Side-chain swaps in a nanobody designed against a DUF2383 domain-containing protein

The target was a DUF2383 domain-containing protein from Bacillota, possibly a single domain of it: MISYAEQELLETIVKNTSRSLQDIYTVLGKVYDDELALDLNIQAAGYSGIKEKAANCLFETGNVPPLLGVMERAKRWGMLQAKTALNVNTGYMANMLAKEERLRRSDMQKATQKLEICGKESETIAQEFLNLEEKNIRILQNYCRKKEKKSAKNG

The starting nanobody, numbered sequentially along its chain, was: DVQLVESGGGSVQAGGSLRLSCAASGRITSDASFAWFRQAPGKEREFVVAIDRLTRVTSYADSVKGRFTISVDNAKDTVYLQMNSLKPEDTAVYYCAARVFEPDEDEWYLYWGLGTQVTVSS

Modelled complex:
């Protein structure tokens, strides 16, 4: 039903969204800034939805969506705990997460460049992830800009 | 500028239902995200649900899955939260929030409503 290249792209989407979700949930308990916590919950919703779309596409074509390995999850957890052991500053934590998402954006861009298939559902979902990444990375970077507080308004 | 106004709160007995509305005014881009948060007295603000307006991707907090449903009326720029099987622990002020791109400033802004009270009695 789908090519191996499409299956591989869908699996990459599931893995990268899983990594994004793990990163957010690993640090969310250390986030004290209410606005950053709100943004991370919104971002988690976005990644969860894209992951679900990609996983469903794999299921519908007779494939099992991938899981992150136990060793990878433990290493990611440990890395994030170490980076936040001495510094839970809002700008630092937002920048740390933005750096991880930029790596996932690059990984996904490379994965989509290997496909020469336009209009496939897998490519559409991959583009949704990239669009979400552009939005999410930009929002996280706003927390690093101390001169302007325009990213949140309460009337 | 964007303003969010919540409505539909009130008192209900456990097991009952309420439907909250959040009317957004101002320029709302199609890629906006909406969320509901809640805060009980003396507690920290808690995430309830979010939806991406363009893709309709939703995510629910575990505590409300299966009981709460978010929806969007794009023609009215209005977000709804249908709350079923309400429990006393759902008692809180419910806030609508939106993450909206402002093209004139080339930035994403977070907007909050003023909140609407939901009280669930046992």
């Amino acid at each position: 039903m789908i090519s191996y290249a499409e299956q591989e792209l869908l699996e990459t989407i599931v893995k990268n969204t899983s990594r994004s979700l793990q990163d957010i949930y690993t640090v969310l308990g250390k986030v004290y800034d209410d606005e950053l916590a709100l943004d991370l919950n919104i971002q988690a919703a976005g990644y969860s939805g894209i992951k679900e779309k990609a996983a469903n596409c794999l299921f519908e074509t007779g494939n099992v969506p991938p899981l992150l390995g136990v060793m990878e999850r433990a290493k990611r957890w440990g890395m994030l705990q170490a980076k936040t052991a001495l510094n839970v500053n809002t700008g630092y934590m937002a920048n740390m997460l933005a750096k991880e998402e930029r790596l996932r954006r690059s990984d996904m861009q490379k994965a989509t460049q290997k496909l020469e298939i336009c209009g496939k559902e897998s490519e559409t979902i991959a583009q949704e992830f990239l669009n979400l990444e552009e939005k999410n990375i930009r929002i996280l970077q706003n927390y690093c800009r101390k001169k302007e507080k325009k990213s949140a308004k309460n009337g | 500028d964007v303003q969010l106004v919540e409505s539909g709160g009130g008192s209900v007995q456990a097991g009952g239902s309420l439907r909250l509305s959040c009317a957004a005014s101002g320029r709302i881009t199609s890629d906006a995200s909406f969320a509901w948060f809640r805060q009980a007295p003396g507690k920290e603000r808690e995430f309830v649900v979010a939806i991406d307006r363009l893709t309709r991707v939703t995510s629910y907090a575990d505590s409300v899955k299966g009981r709460f449903t978010i929806s969007v009326d794009n023609a009215k720029d209005t977000v709804y939260l249908q709350m079923n099987s309400l429990k006393p622990e759902d008692t809180a002020v419910y806030y609508c929030a939106a993450r909206v791109f402002e093209p004139d400033e080339d930035e994403w802004y977070l907007y909050w409503g003023l909140g609407t009270q939901v009280t669930v009695s046992s």

All structures and binding outcomes below were predicted by computer, and none was measured.

The first mutant carried E107F in CDR3, where the glutamate had formed a salt bridge with target R145. The swap was predicted to favor binding, and the mutant became the parent sequence. The new ring lay against target N142, R145 and K149, while binder L54 and T55 gained contacts around target N131, L132 and K135. An uncharged residue may have suited this basic stretch better than the acid did, although the gain need not have come from the ring itself.

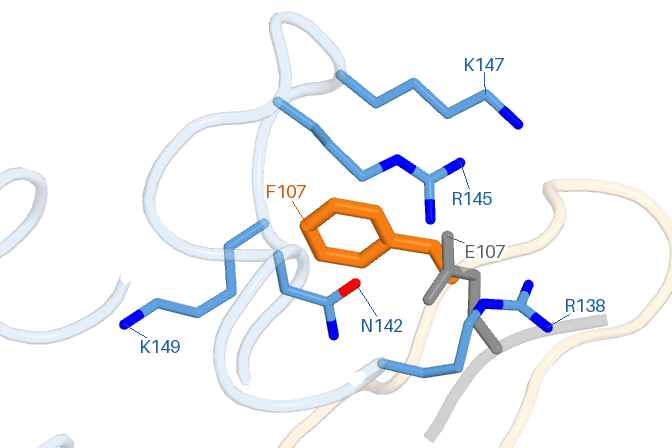
E107F is shown near target N142, R145 and K149, with the old side chain gray, the new one orange and target residues blue. Here and below, any dashes link polar atoms that lie close in one sampled model; the text follows the consensus of the predictions, so the two can differ.

The next mutant combined F107H with Y109Q, also in CDR3, replacing rings that had touched target N142, R145 and K149 and target K150, respectively. The predicted verdict was an impaired binder, and the parent sequence was kept. In a shifted pose, H107 hydrogen-bonded to target N142 alone, and Q109 found no lasting partner. Reduced contact with the target's lysines may have contributed, but the two swaps could not be separated.

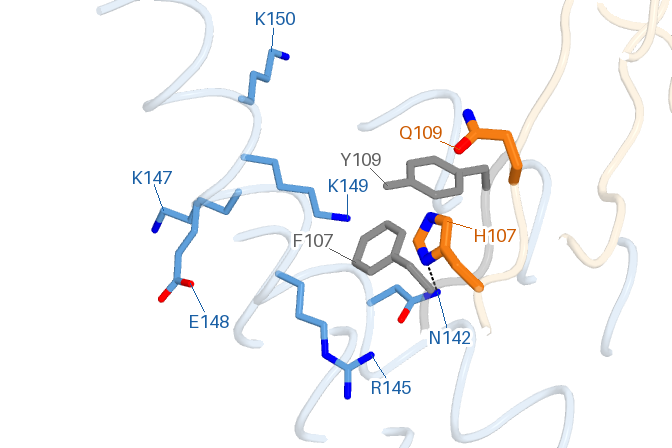
F107H and Y109Q are shown with target N142, R145, K149 and K150.

T55R in CDR2 was paired with F101Y in CDR3. The threonine had rested on target L132, and the phenylalanine had only grazed target R138. With both swaps, the complex was predicted to form more readily, and this mutant became the parent sequence. The pose moved, and R55 reached a salt bridge with target D39, hydrogen-bonded to N136 and lay along I42, L132, K135 and I139. The hydroxyl added at binder position 101 offered a polar group, and Y101 hydrogen-bonded to target R138. Binder A35 and F47 also met target L38. Longer reach and added polar contacts plausibly helped, though neither swap could take sole credit.

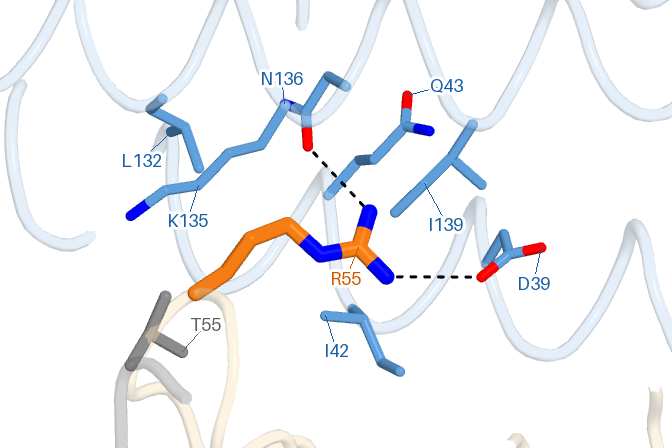
T55R is shown with target D39, I42, L132, K135, N136 and I139, with the old binder overlaid on the new pose.

E105A shortened a CDR3 glutamate that had made a salt bridge with target K150 and a backbone hydrogen bond to K147. It appeared to impair predicted binding and was dropped. The alanine only brushed target R145, and binder Y101 lost its bond to target R138. The acid had probably helped to hold this part of CDR3 against the target's lysine-rich tail.

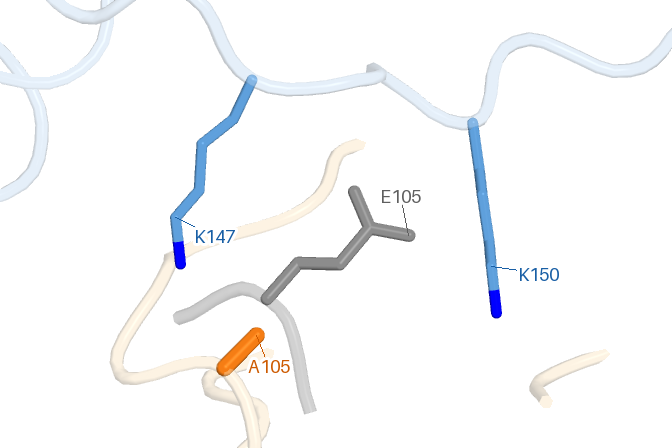
E105A is shown with target K147 and K150.

R55S removed the CDR2 arginine that had spanned target D39, I42, L132, K135, N136 and I139. After this swap, the predicted affinity was lower, so the arginine stayed. The serine made no persistent contact, the pose changed, and binder V57 left target I42. Serine was probably too short to reach the target from this position.

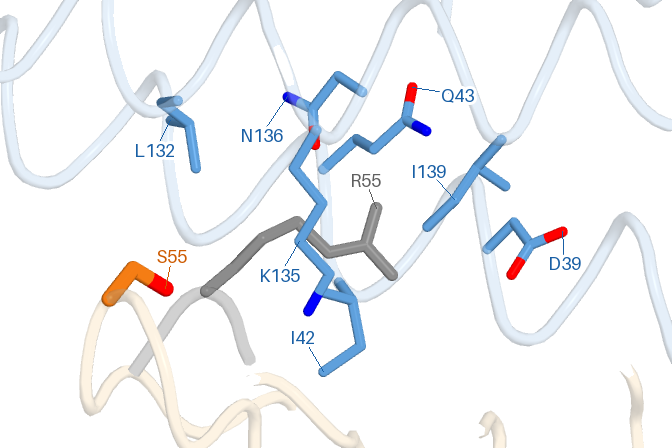
R55S is shown with target D39, I42, L132, K135, N136 and I139.

E105S and F107M were tested together in CDR3, where the glutamate had engaged target K147 and K150 and the phenylalanine now touched target N142 and K147. The computed strength of binding shrank, and neither swap was retained. In an altered pose, S105 made a backbone hydrogen bond to target K149, and M107 lay against N142, K146 and K149. Loss of the salt bridge to target K150 would fit the E105A result, although the methionine's share was unknown.

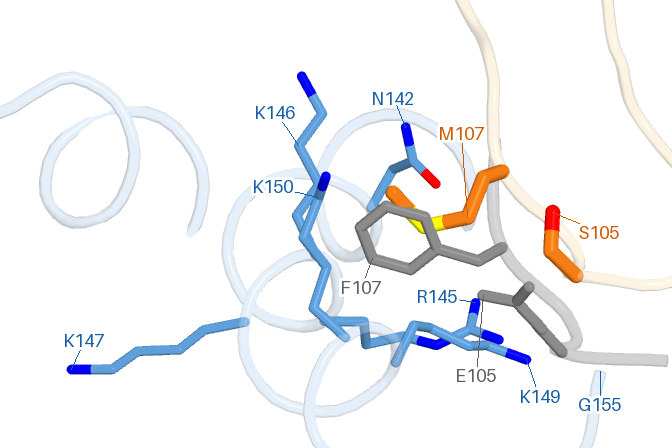
E105S and F107M are shown with target N142, K146, K147, K149 and K150.

R55Y was combined with L110N in CDR3. The arginine had reached across to target D39, and the leucine had touched target E35 and bonded to it through the backbone. The pair was predicted to disfavor binding strongly and was discarded. Y55 kept only target L132, while N110 hydrogen-bonded to target E35 and touched L38. As the binder shifted, its A35, F37 and F47 lost contacts with target L38 and D34. That lost packing may have mattered, but it could not be assigned to either swap.

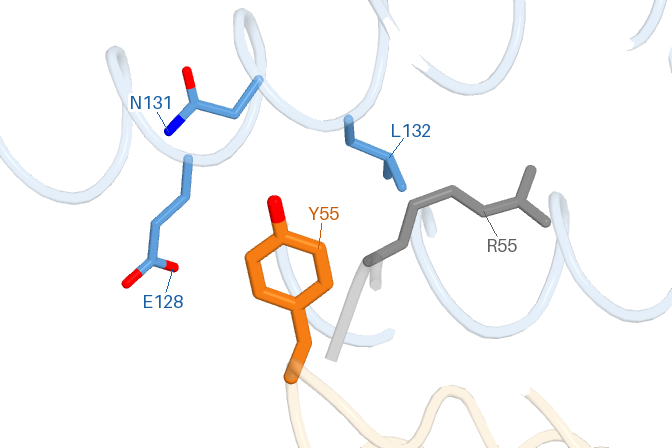
R55Y is shown with target E128, N131 and L132, with the old binder overlaid on the new pose.

R55Y was then paired with R99T in CDR3. Both arginines had formed salt bridges with target D39, and binder R99 had also touched target L38. The predicted verdict was a severely impaired binder, leaving the parent sequence unchanged. Y55 moved to target K53, E128, N131 and L132, while T99 hydrogen-bonded to D39 and touched I139. The same packing around target L38 and D34 was lost. A neutral hydrogen bond was probably a poor substitute for positive charge beside target D39.

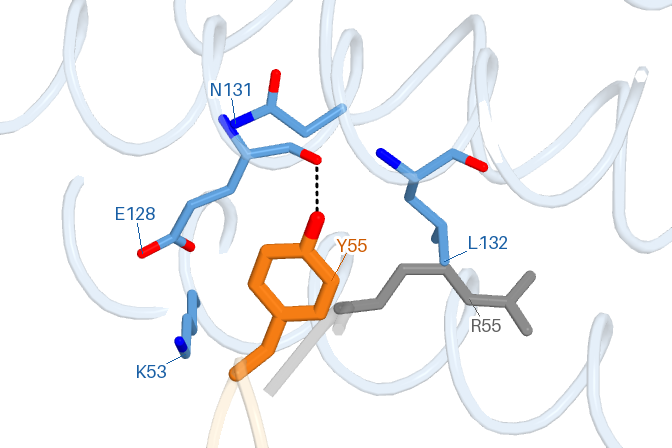
R55Y is shown with target K53, E128, N131 and L132, with the old binder overlaid on the new pose.

Y111N changed a CDR3 tyrosine that had no consistent contact with the target. The complex was predicted to form less readily, and the tyrosine was kept. The asparagine made no stable contact either, so direct interactions did not explain the result. Binder R99, E105 and Y109 each lost some contact, suggesting that the ring had supported the loop's shape.

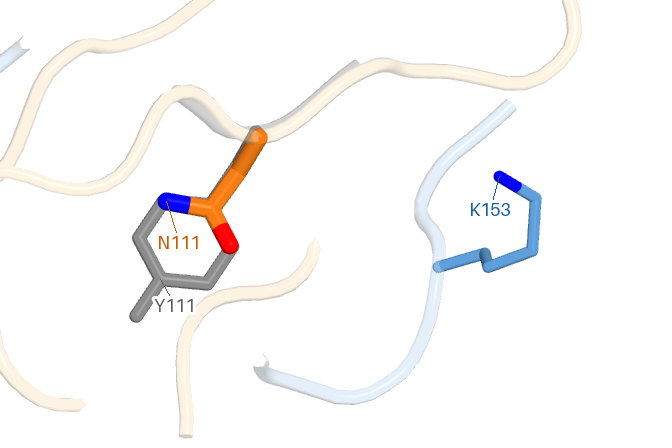
Y111N is shown with target K153.

L54K in CDR2 accompanied Y101E in CDR3. The leucine had touched target K135 and bonded to it through the backbone, and the tyrosine had hydrogen-bonded to target R138. The pair appeared to impair predicted binding greatly and was not carried forward. Neither new residue held a contact, and binder R55 withdrew from target D39, I42 and I139. A lysine might have been repelled by target K135, but this mutant did not isolate that effect.

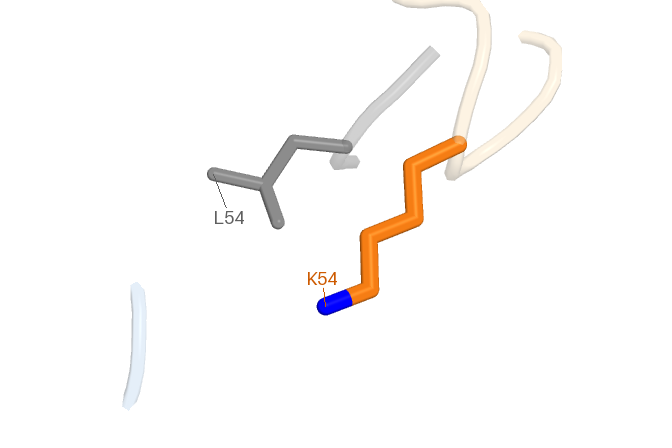
L54K is shown with the old binder overlaid on the new pose and no target residue near enough to be drawn.

S59D in CDR2 was tested with D106P in CDR3. The serine had hydrogen-bonded to the backbone of target N41, and the aspartate had formed salt bridges with target R138 and R145. The predicted affinity was lower, and both swaps were dropped. D59 bonded to target Y25 instead, P106 only skimmed target R138 and N142, and the displaced binder lost contacts with target I42. Removing an acid from between two arginines was a plausible cost, though either swap could have been responsible.

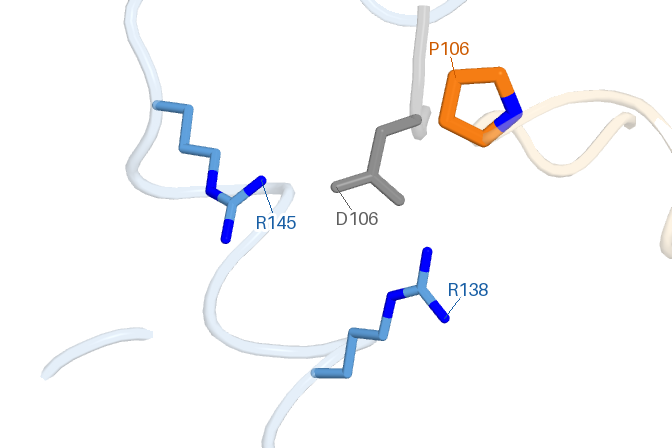
D106P is shown with target R138 and R145.

S59F placed a large ring where the CDR2 serine had bonded to the backbone of target N41. The modelled strength of binding shrank sharply, so the serine remained. The ring touched target N41 and A45, but the hydrogen bond was gone, and binder F37, F47 and D52 lost contacts with target D34, L38 and I42, respectively. This site beside the target helix seemed to need a small hydroxyl-bearing residue.

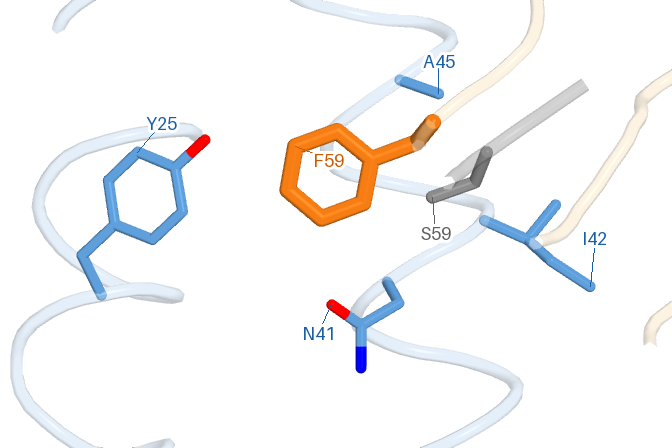
S59F is shown with target Y25, N41, I42 and A45.

F107S removed the CDR3 ring that had lain against target N142 and K147. It was predicted to have a roughly neutral influence on binding, and the parent sequence was retained. The serine made only glancing contact with target N142 and R145. The pose shifted, with binder R55 leaving target D39 and binder D31 gaining a backbone bond to target K135. The ring was evidently dispensable here, so the earlier gain from E107F may have owed more to removing the glutamate.

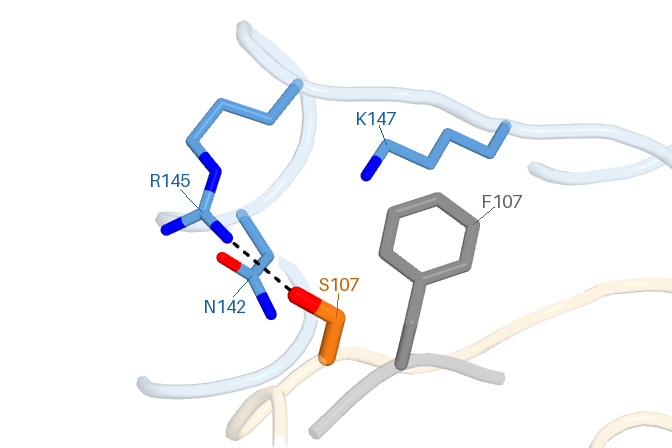
F107S is shown with target N142, R145 and K147.

Y101E was next tested alone, replacing the CDR3 tyrosine that had hydrogen-bonded to target R138. The predicted verdict was a much weaker binder, and the swap was discarded. The glutamate did form a salt bridge with target R138, but the pose moved and binder L54 and R55 lost contacts with target K135, D39 and I42. The ring may have helped to position the binder in a way that a charge pair could not. This swap alone could also have accounted for the large drop seen with L54K and Y101E together.

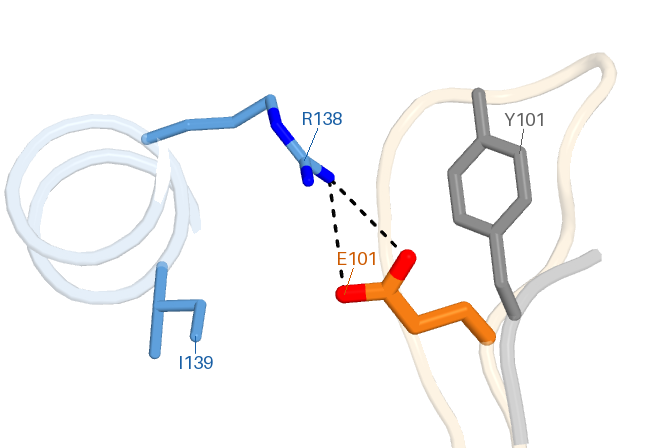
Y101E is shown with target R138 and I139.

S33L enlarged a CDR1 serine that had no lasting target contact in the parent sequence. The complex was predicted to form more readily, and the mutant became the parent sequence. The leucine settled against target L38, I42 and K135, and nearby binder D31 gained a salt bridge and a backbone hydrogen bond to K135. Filling space beside the target's nonpolar side chains probably explained the gain. It came even though binder R55 left target D39 and I42, so those contacts were not indispensable.

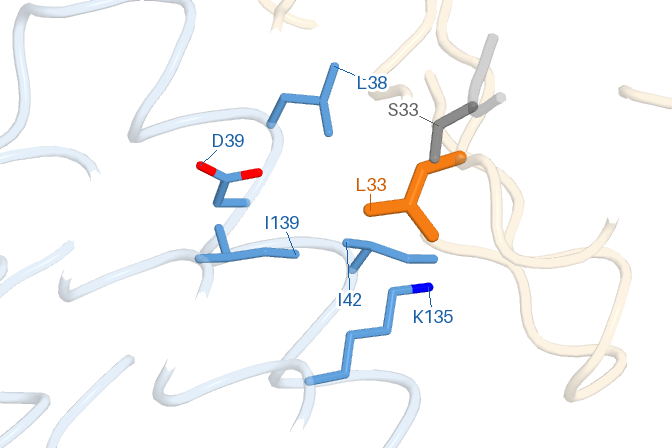
S33L is shown with target L38, D39, I42, K135 and I139.

S59P replaced the CDR2 serine that touched target N41 and bonded to its backbone. It appeared to impair predicted binding severely and was not kept. The proline touched only target A45, and binder D31 lost its hold on target K135. Proline cannot donate a hydrogen bond and constrains the backbone, and either property could have unseated the binder.

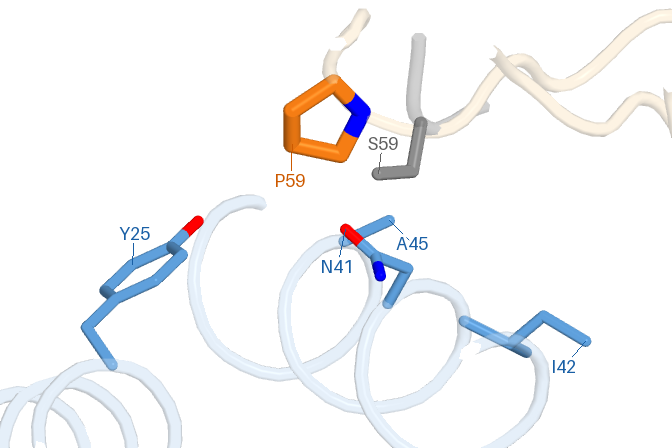
S59P is shown with target Y25, N41, I42 and A45.

The best design carried S33L, T55R, F101Y and E107F. It was predicted to bind far better than the starting nanobody, with a confidently modelled interface.

Its sequence was: DVQLVESGGGSVQAGGSLRLSCAASGRITSDALFAWFRQAPGKEREFVVAIDRLRRVTSYADSVKGRFTISVDNAKDTVYLQMNSLKPEDTAVYYCAARVYEPDEDFWYLYWGLGTQVTVSS

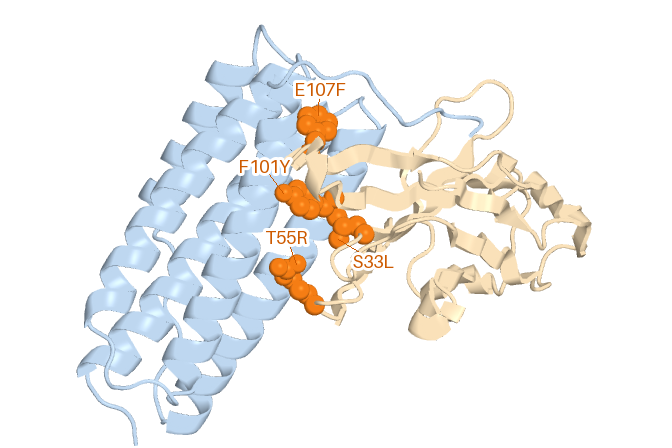
The final complex is shown with the target pale blue, the binder pale orange and the side chains that differ from the start as orange spheres.

Overall, the predictions favored nonpolar cover over target L38 and I42, supplied by binder L33, A35, F37, F47 and A50, with complementary charges around it. In the final model, binder R99 paired with target E35 and D39, binder D31 and D52 with target K135, and binder D106 with target R138. Binder W108 lay along target K135, I139 and N142. The predictions also favored a small hydrogen-bonding serine at binder position 59, facing target N41, and a long arginine at 55, which ended beside target N131 and L132. Position 107 accepted phenylalanine or serine about equally. Binder Y101, E105 and Y111 were worth keeping even though they made no steady contact in the final model. The swaps to avoid were bulk or proline at 59, serine at 55, an acid at 101, loss of the acid at 105 and loss of the ring at 111, while tyrosine at 55 fared poorly in both combinations tested. A salt bridge was no guarantee of better predicted binding, as glutamate at both 101 and 107 showed.